Substitutions in a nanobody modelled against ribosomal protein L7

The starting design was a nanobody (VHH) that sat against Vagococcus 50S ribosomal protein L7 mainly through its CDR3 loop. Every structure and binding outcome in this document was computed rather than measured.

Target sequence: MTNKDKFLNLLGLATKAGKLISGDETTLKGVRSGKPKLVIVATDASEATIKKFRDKCDYYETPILVTCTKAELSYAIGKSRAIIGVCDNGFSRKMSELMKEE

Starting design: QLQLQESGPGLVKPSETLSLTCTVSGGSVSDVNFYWGWIRQPPGKGLEWIGHIYYSGSTKYNPSLENRVTISVDTSKNQFSLKLSSVTAADTAVYYCARSVLGSTTWRHRGQGTLVTVSS

Structure prediction before any mutation:
């Protein structure tokens, strides 16, 4: 099982545990208030969207991953979303470790 | 409060190895959320990224320097280090150690900097 598969499985578990926020405005507002411990942006989001979230996450010192397609993320969480905020330290750390090593 | 402190010789002879250590306090080099990096500023010039390390030992280096650069981490001492081999006068600069959050390139938290002069 690839690290990407493990990551998407963790995303599904975090969804089930109620530990996510998602969507452009919701996640952006969450970053400003420190709610997500990790932000995920789809690789096929627009360049403007990726830059917006990278800049905001840098400012608020929130880790960010640009990984997986919108389709893959949406399937894992059961909603059509290109942007996800992970609001749990445990999930966030495991996800970061899986994807940062690649 | 996070503090980064550079240490090492301020004068290095040409062709020798520049060696610096960054001591971290108020934070941990093992924190999964951060990269630990080295940047430098030659006199009268802009900032140049040298490279960075993740706590796992994974590194990335500036391609212009990668043949001469080694960055390492010692988690037991809460330190990370820079070695730059075969130095010339062009390597004279103020050297900074720094921390950045994953996914960022801004190196927001830096030490005070240490001048290293390459001179015979």
């Amino acid at each position: 099982m690839t690290n990407k598969d493990k990551f998407l499985n963790l995303l599904g578990l975090a969804t089930k545990a109620g530990k996510l926020i998602s969507g452009d405005e919701t996640t952006l507002k969450g970053v400003r208030s420190g709610k997500p411990k990790l932000v995920i942006v789809a690789t096929d989001a627009s360049e403007a969207t990726i830059k917006k979230f990278r800049d905001k996450c840098d400012y608020y010192e929130t880790p960010i991953l640009v990984t997986c397609t919108k389709a893959e993320l949406s399937y894992a969480i059961g909603k059509s979303r290109a942007i996800i905020g992970v609001c749990d330290n445990g999930f966030s750390r495991k996800m970061s470790e899986l994807m940062k090593e690649e | 409060q996070l503090q980064l402190q550079e240490s090492g010789p301020g004068l290095v002879k040409p062709s020798e190895t520049l060696s610096l250590t960054c001591t971290v306090s108020g934070g941990s080099v093992s924190d999964v959320n951060f990269y630990w990096g080295w940047i430098r500023q030659p006199p009268g010039k802009g900032l140049e990224w040298i490279g960075h390390i993740y706590y796992s030992g994974s590194t990335k280096y500036n391609p212009s320097l990668e043949n001469r650069v080694t960055i390492s981490v010692d988690t037991s001492k809460n330190q990370f280090s820079l070695k730059l081999s075969s130095v010339t006068a062009a390597d004279t600069a103020v050297y900074y150690c720094a921390r950045s959050v994953l996914g960022s390139t801004t190196w927001r938290h830096r030490g005070q900097g240490t001048l290293v002069t390459v001179s015979s």

Residues are numbered sequentially along each chain, with no antibody scheme. In CDR3, binder Leu102 made a backbone-to-backbone hydrogen bond with Ile64 in a target strand, and binder Val101 rested on the preceding target loop, Glu61 to Pro63. Binder Ser104, Thr106 and Arg108 gathered around Asp58 on a target helix, while the Gly103 backbone hydrogen-bonded to target Arg54. Binder Arg99 and His109 engaged target Glu61. In CDR1, Val32 lay against target Arg93 and Glu97, and Asn33 against target Pro63. In CDR2, Tyr54 met target Lys100.

Each step was built on and compared with the reference, meaning the best design up to that point.

1. Carrying Tyr54→Trp + Ser104→Asp, the binder was predicted to attach less firmly, and the starting design remained the reference. Binder Tyr54 had leaned on target Lys100, and Ser104 had hydrogen-bonded to target Asp58. The variant could not be placed reliably, so its contacts were unknown. A new carboxylate beside target Asp58 may have been repelled, but that effect could not be separated from the larger ring at position 54.

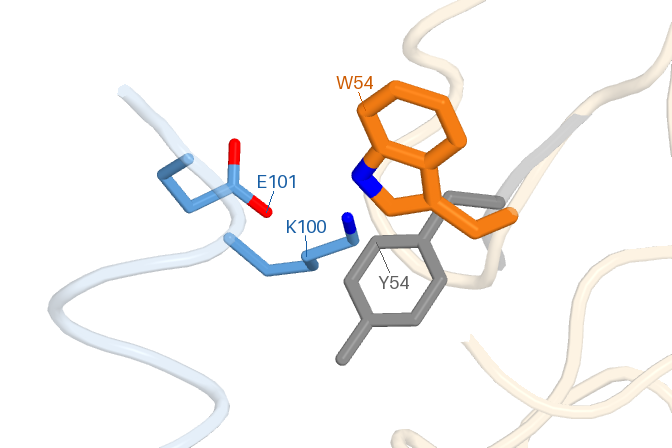
Tyr54→Trp is overlaid on the reference pose near target Lys100 and Glu101, with the old side chain gray, the new one orange and target residues blue. Dashes in these pictures mark polar contacts in a single prediction; the description keeps to bonds found in a majority of the models.

2. The binder bearing Leu102→Phe underperformed the reference in the prediction and was dropped. Leu102 had joined CDR3 to the backbone of target Ile64, and with phenylalanine no dependable binding position emerged. Either residue can form that backbone bond, so the rigid ring may have kept the chains from approaching properly.

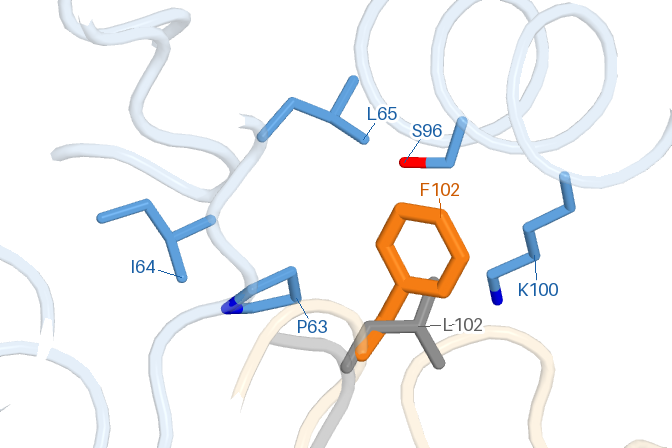
Leu102→Phe is shown with target Pro63, Ile64, Leu65 and Ser96.

3. Tyr55→Gln + Val101→Pro made the modelled binder less sticky toward the target, and neither was kept. Tyr55 in CDR2 had only grazed target Glu97, whereas Val101 had rested on target Glu61, Thr62 and Pro63. The variant's placement was uncertain. Proline could have distorted the backbone next to binder Leu102, though the loss of the tyrosine may also have mattered.

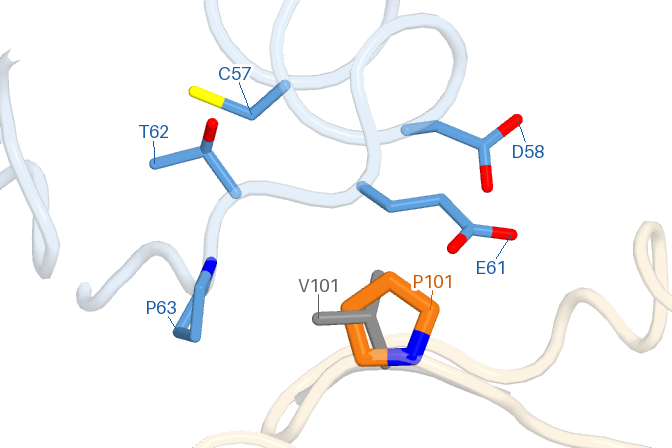
Val101→Pro is shown with target Asp58, Glu61, Thr62 and Pro63.

4. When Val101→Glu was modelled, the complex was destabilized, so valine stayed. Its fit against the target loop gave way to an arrangement too uncertain to interpret. Target Glu61 and nearby Asp58 made this patch acidic, and another negative charge was probably unwelcome there.

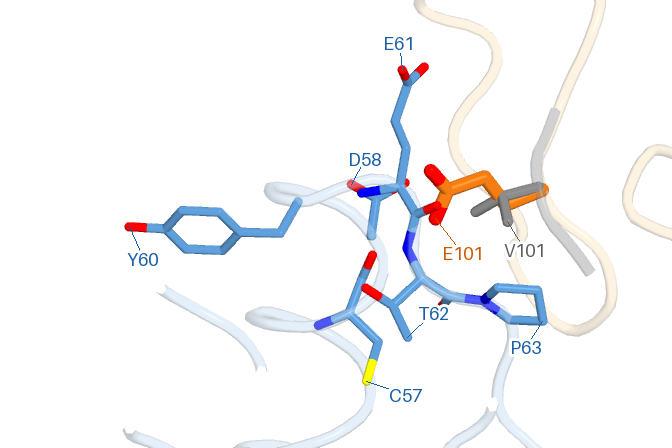
Val101→Glu is overlaid on the reference pose near target Asp58, Glu61, Thr62 and Pro63.

5. With Arg108→Phe, the binder was expected to hold the target less firmly, and the reference stood. Arg108 in CDR3 had formed a salt bridge with target Asp58, and the variant found no well-defined position. Phenylalanine offers neither a positive charge nor side-chain hydrogen bond donors, which suggested that the charge pairing had helped to seat the loop.

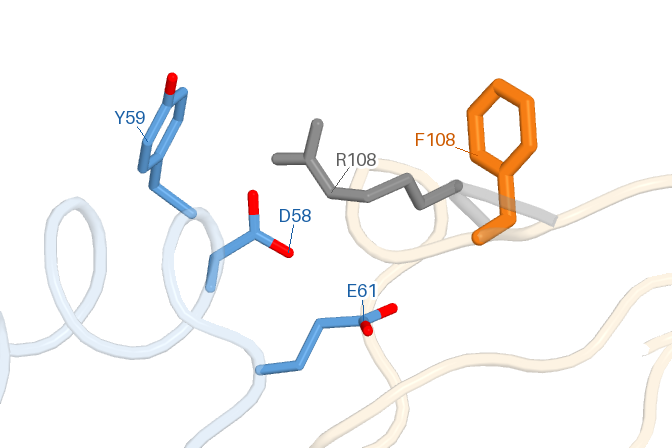
Arg108→Phe is overlaid on the reference pose near target Asp58, Tyr59 and Glu61.

6. The binder bearing Tyr55→Phe + Leu102→Phe fell short of the reference in predicted binding and was set aside. Tyr55 had brushed target Glu97 and Leu102 had paired with target Ile64, but the new contacts could not be assigned. Phe102 alone had been unfavorable in step 2 and was a sufficient explanation, leaving the effect of removing the tyrosine hydroxyl unknown.

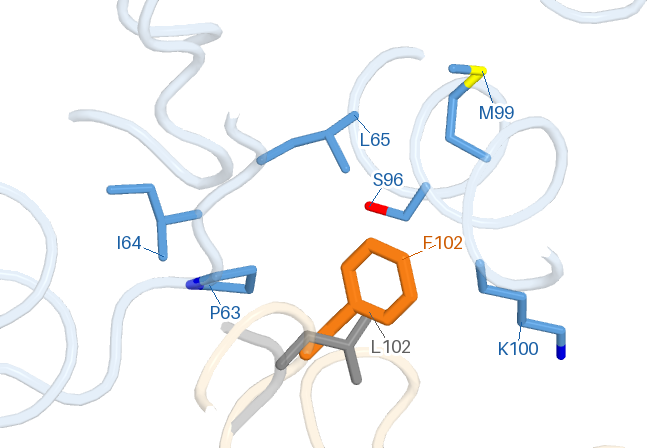
Leu102→Phe is shown with target Pro63, Ile64, Leu65 and Met99.

7. Val101→His lowered the binder's computed stickiness toward the target and was not retained. Valine had presented a compact nonpolar surface to target Glu61, Thr62 and Pro63. A polar imidazole ring may have suited that spot less well, but without a trustworthy model of the complex the cause remained open.

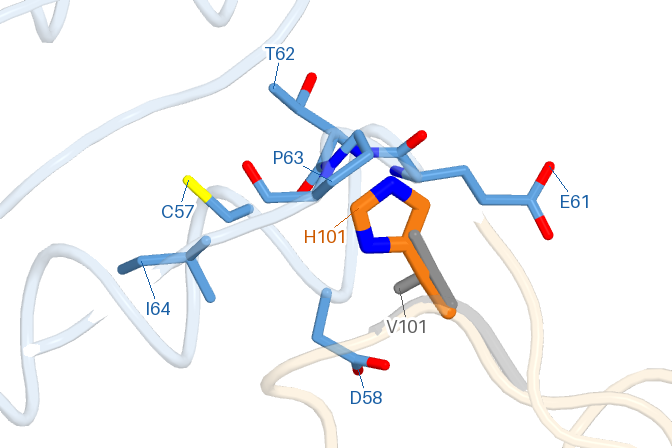
Val101→His is overlaid on the reference pose near target Glu61, Thr62, Pro63 and Ile64.

8. When Ser104→Tyr was introduced, the predicted complex became less stable, and the reference was unchanged. The small serine had sat against target Asp58 and hydrogen-bonded to it, while the variant had no clear binding mode. Tyrosine also carries a hydroxyl, but at the end of a bulky ring that probably did not fit so close to the helix.

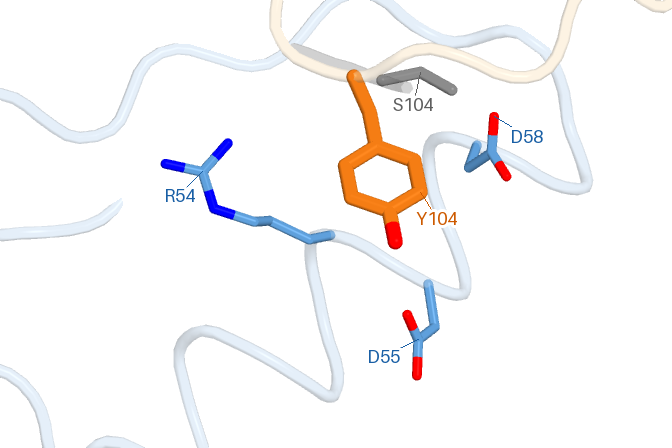
Ser104→Tyr is shown with target Arg54, Asp55 and Asp58.

9. Carrying Val32→Arg + Tyr35→Pro, both in CDR1, the binder was predicted to attach more weakly, and the pair was discarded. Val32 had lain against target Arg93 and Glu97, and Tyr35 had just reached target Lys100. The variant could not be positioned with confidence. Repulsion from target Arg93 and a backbone disturbed by proline were both plausible, and this step did not distinguish them.

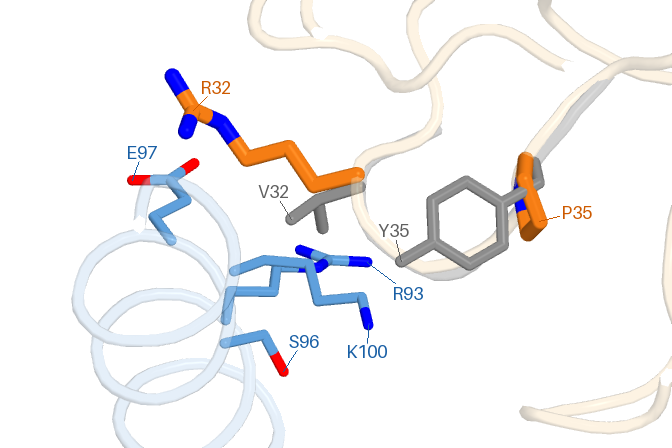
Val32→Arg + Tyr35→Pro is overlaid on the reference pose near target Arg93, Ser96, Glu97 and Lys100.

10. The binder bearing Thr106→His performed much like the reference in the prediction and was not adopted. Like threonine, histidine lay against target Asp58 and hydrogen-bonded to it, so one polar side chain apparently stood in for the other. Binder Leu102 also picked up a contact with target Ser96, without evident benefit.

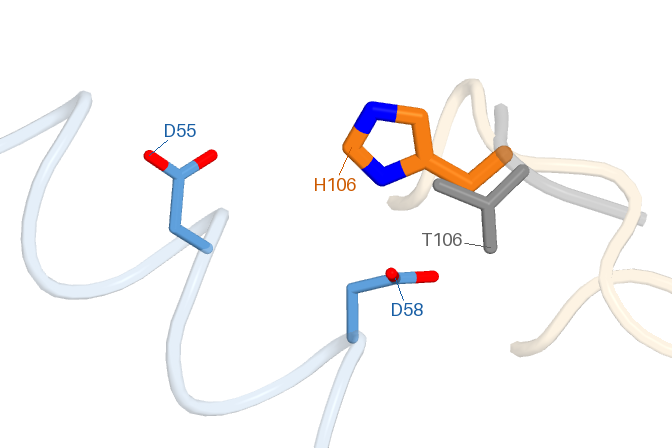
Thr106→His is shown with target Asp55 and Asp58.

11. Val32→Trp rendered the modelled binder far stickier toward the target, and this variant became the reference. Valine had touched target Arg93 and Glu97. The indole spread across target Asn89, Ser92, Arg93 and Ser96 on the helix, reached Pro63 in the neighboring loop, and hydrogen-bonded to Asn89. Binder Tyr55 also gained a hydrogen bond to target Arg93. The large improvement probably came from a broad, flat side chain covering surface that valine was too small to reach.

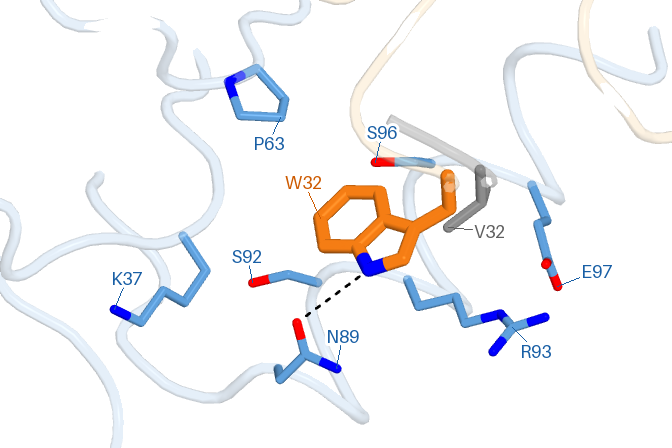
Val32→Trp is shown with target Pro63, Asn89, Ser92, Arg93, Ser96 and Glu97.

12. When Thr106→Ile was modelled, the complex was essentially unaffected, and the Trp32 design remained the reference. Isoleucine stayed in contact with target Asp58 but lacked threonine's hydrogen bond to it. That bond therefore seemed to contribute little, or its loss was offset by the larger nonpolar surface.

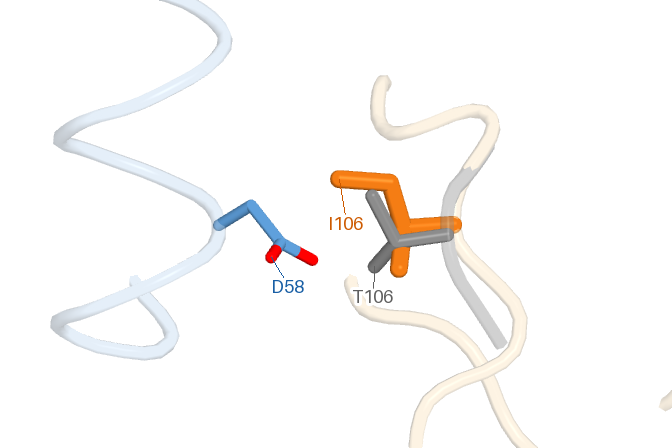
Thr106→Ile is shown with target Asp58.

13. With Leu102→Val, the binder was predicted to grip less firmly, so leucine was kept. In the reference, Leu102 lay against target Pro63 and Leu65 as well as bonding to the Ile64 backbone. Valine preserved the bond and the Pro63 contact but no longer reached Leu65, suggesting that it was too short. A new contact between binder Phe34 and target Glu61 did not make up the difference.

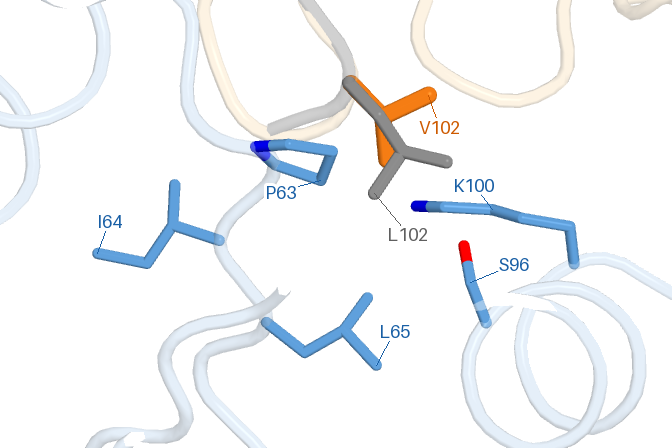
Leu102→Val is shown with target Pro63, Ile64 and Leu65.

14. The binder bearing Val101→Tyr roughly matched the reference in computed binding and was not carried forward. Tyrosine kept valine's contacts with target Glu61 and Pro63 but not Thr62. The hydrogen bond from binder Tyr55 to target Arg93 disappeared, as did the salt bridge from binder Arg99 to target Glu61, and the contacts did not explain why these losses cost so little. Position 101 could evidently accept a large ring, at least with Trp32 present, which the earlier variants at this position had lacked.

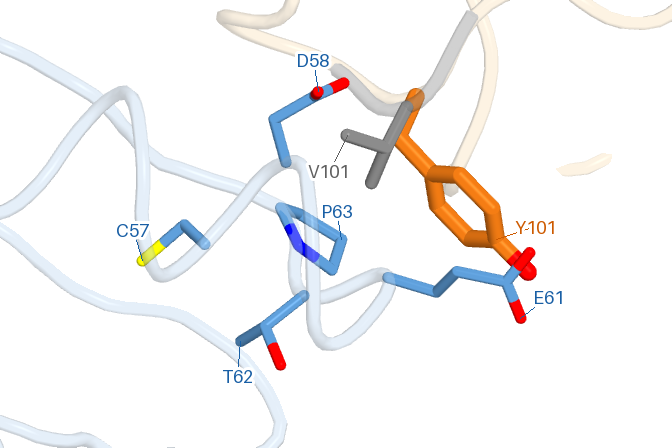
Val101→Tyr is shown with target Asp58, Glu61, Thr62 and Pro63.

15. Thr106→Arg left the modelled binder about as sticky as before, and the reference stood. Arginine still lay against target Asp58 and replaced threonine's hydrogen bond with salt bridges to target Asp55 and Asp58. The charges were complementary, but surface salt bridges often barely repay the cost of displacing water and immobilizing a long side chain, which may have applied here.

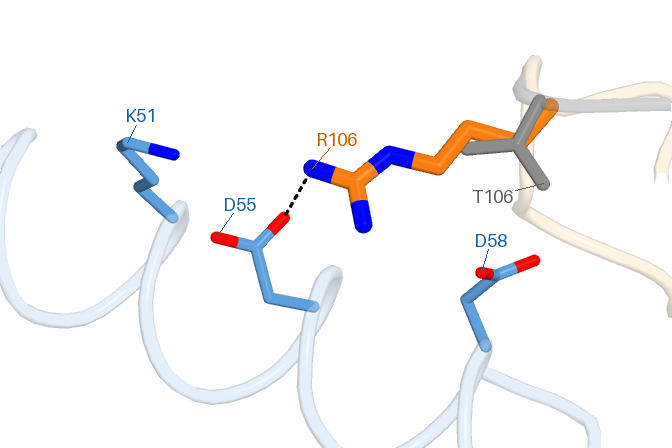
Thr106→Arg is shown with target Lys51, Asp55 and Asp58.

16. When Ser104→Thr + Thr106→Ile was modelled, the complex was stabilized, and both substitutions entered the reference. Each position gave up its hydrogen bond to target Asp58 while staying against that residue, and Thr104 additionally reached target Cys57. Because Ile106 alone had been neutral in step 12, the gain pointed to Thr104, by itself or in concert with Ile106. Its extra methyl group may have improved the fit against the helix without the bulk of a tyrosine.

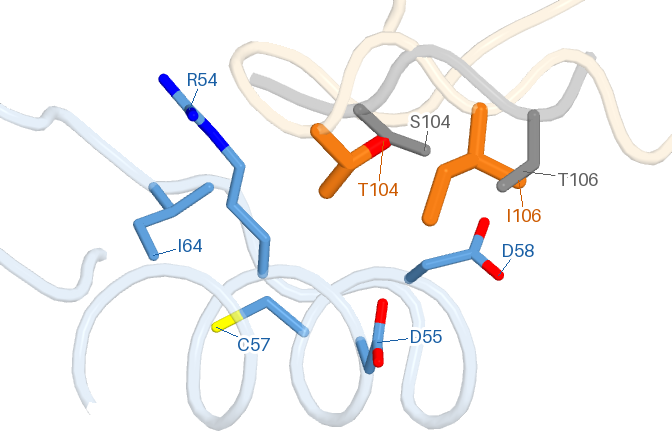
Ser104→Thr + Thr106→Ile is shown with target Arg54, Asp55, Cys57, Asp58 and Ile64.

17. Carrying Phe34→Leu + Leu102→Ile, the binder was predicted to attach far less firmly, and the pair was rejected. Phe34 in CDR1 had skimmed target Glu61, whereas Leu34 made no consistent contact. Ile102 kept the backbone bond to target Ile64 but lost leucine's contact with Pro63, and a hydrogen bond from binder Ser56 to target Lys100 also went. Like valine, isoleucine branches next to the backbone, which may have fitted poorly here. Phe34 could also have supported the binder's own loops, so neither substitution could be blamed alone.

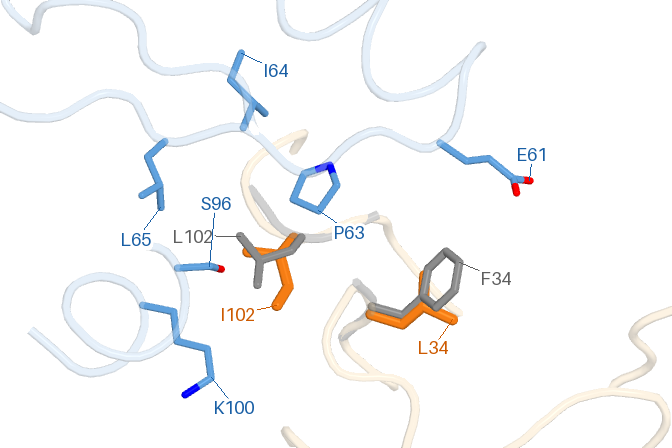
Phe34→Leu + Leu102→Ile is shown with target Glu61, Pro63, Ile64 and Leu65.

18. The binder bearing Asn33→Lys outperformed the reference in the prediction and replaced it. This CDR1 position rested on target Pro63 both before and after, and binder Ser56 lost its hydrogen bond to target Lys100, so the contacts did not account for the gain. Longer-range attraction to target Glu61 was possible, although the lysine formed no salt bridge.

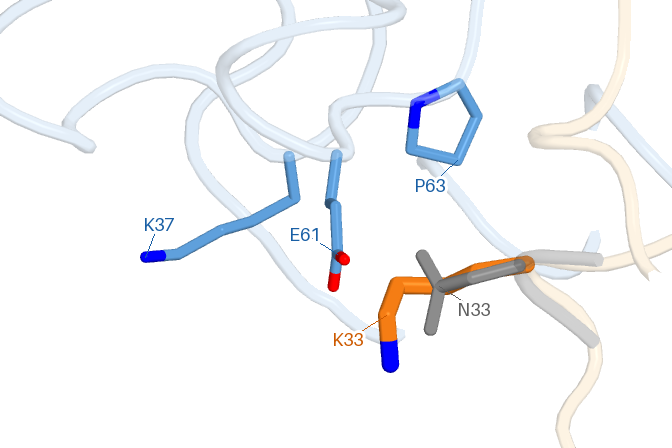
Asn33→Lys is shown with target Lys37, Glu61 and Pro63.

19. Ser58→Asp, in the binder's CDR2, raised its computed stickiness toward the target and was kept. Serine had made only slight contact with target Lys100, whereas aspartate formed a salt bridge with it. Binder Tyr35 and His52 also gained hydrogen bonds to target Glu101, with Tyr35 settling against that residue. The new charge pair may have held the target's C-terminal tail where these neighbors could engage it.

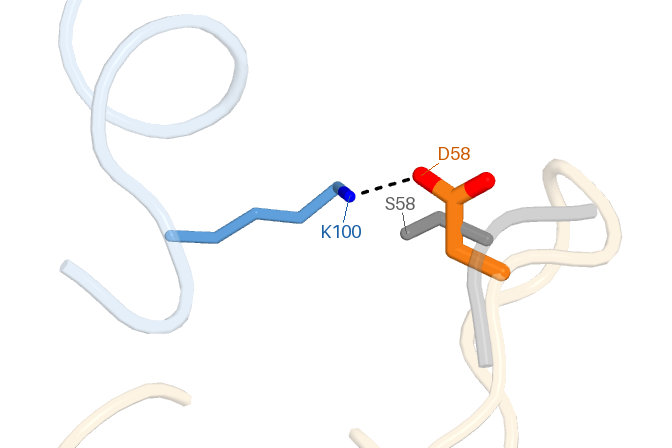
Binder Ser58→Asp is shown with target Lys100.

The best design overall came from step 19 and carried Val32→Trp + Asn33→Lys + Ser58→Asp + Ser104→Thr + Thr106→Ile. It was predicted to bind far better than the starting design, and its interface was modelled with confidence.

Final design: QLQLQESGPGLVKPSETLSLTCTVSGGSVSDWKFYWGWIRQPPGKGLEWIGHIYYSGDTKYNPSLENRVTISVDTSKNQFSLKLSSVTAADTAVYYCARSVLGTTIWRHRGQGTLVTVSS

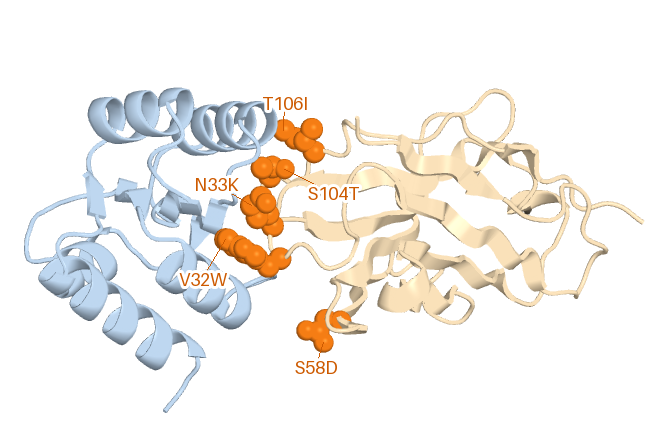
The whole final complex is shown with the target pale blue, the binder pale orange and the side chains that differ from the start as orange spheres.

Against this target, the predictions favored a CDR3 paired with the backbone of target Ile64, with leucine at binder position 102 lying against target Pro63. Around target Asp58, they favored arginine at binder position 108 for its salt bridge and a compact threonine at 104, tested only alongside Ile106. Position 106 itself was permissive, accepting threonine, histidine, isoleucine and arginine about equally. Valine suited binder position 101, where tyrosine was also tolerated.

Outside CDR3, the strongest predicted preference was for tryptophan at binder position 32, spanning target Pro63 and the helix around Arg93. Its hydrogen bond to target Asn89 was absent from the final model, so its broad surface was probably the more important feature. Lysine was favored at binder position 33, for unclear reasons. Aspartate was favored at binder position 58, opposite target Lys100, while binder Tyr35, His52 and Lys60 engaged target Glu101.

The predictions argued against phenylalanine or valine at binder position 102, glutamate or histidine at 101, tyrosine at 104, and trading Arg108 for an uncharged ring. Binder Ile102, Asp104 and the prolines at 35 and 101 were also suspect, although each had appeared only together with another substitution.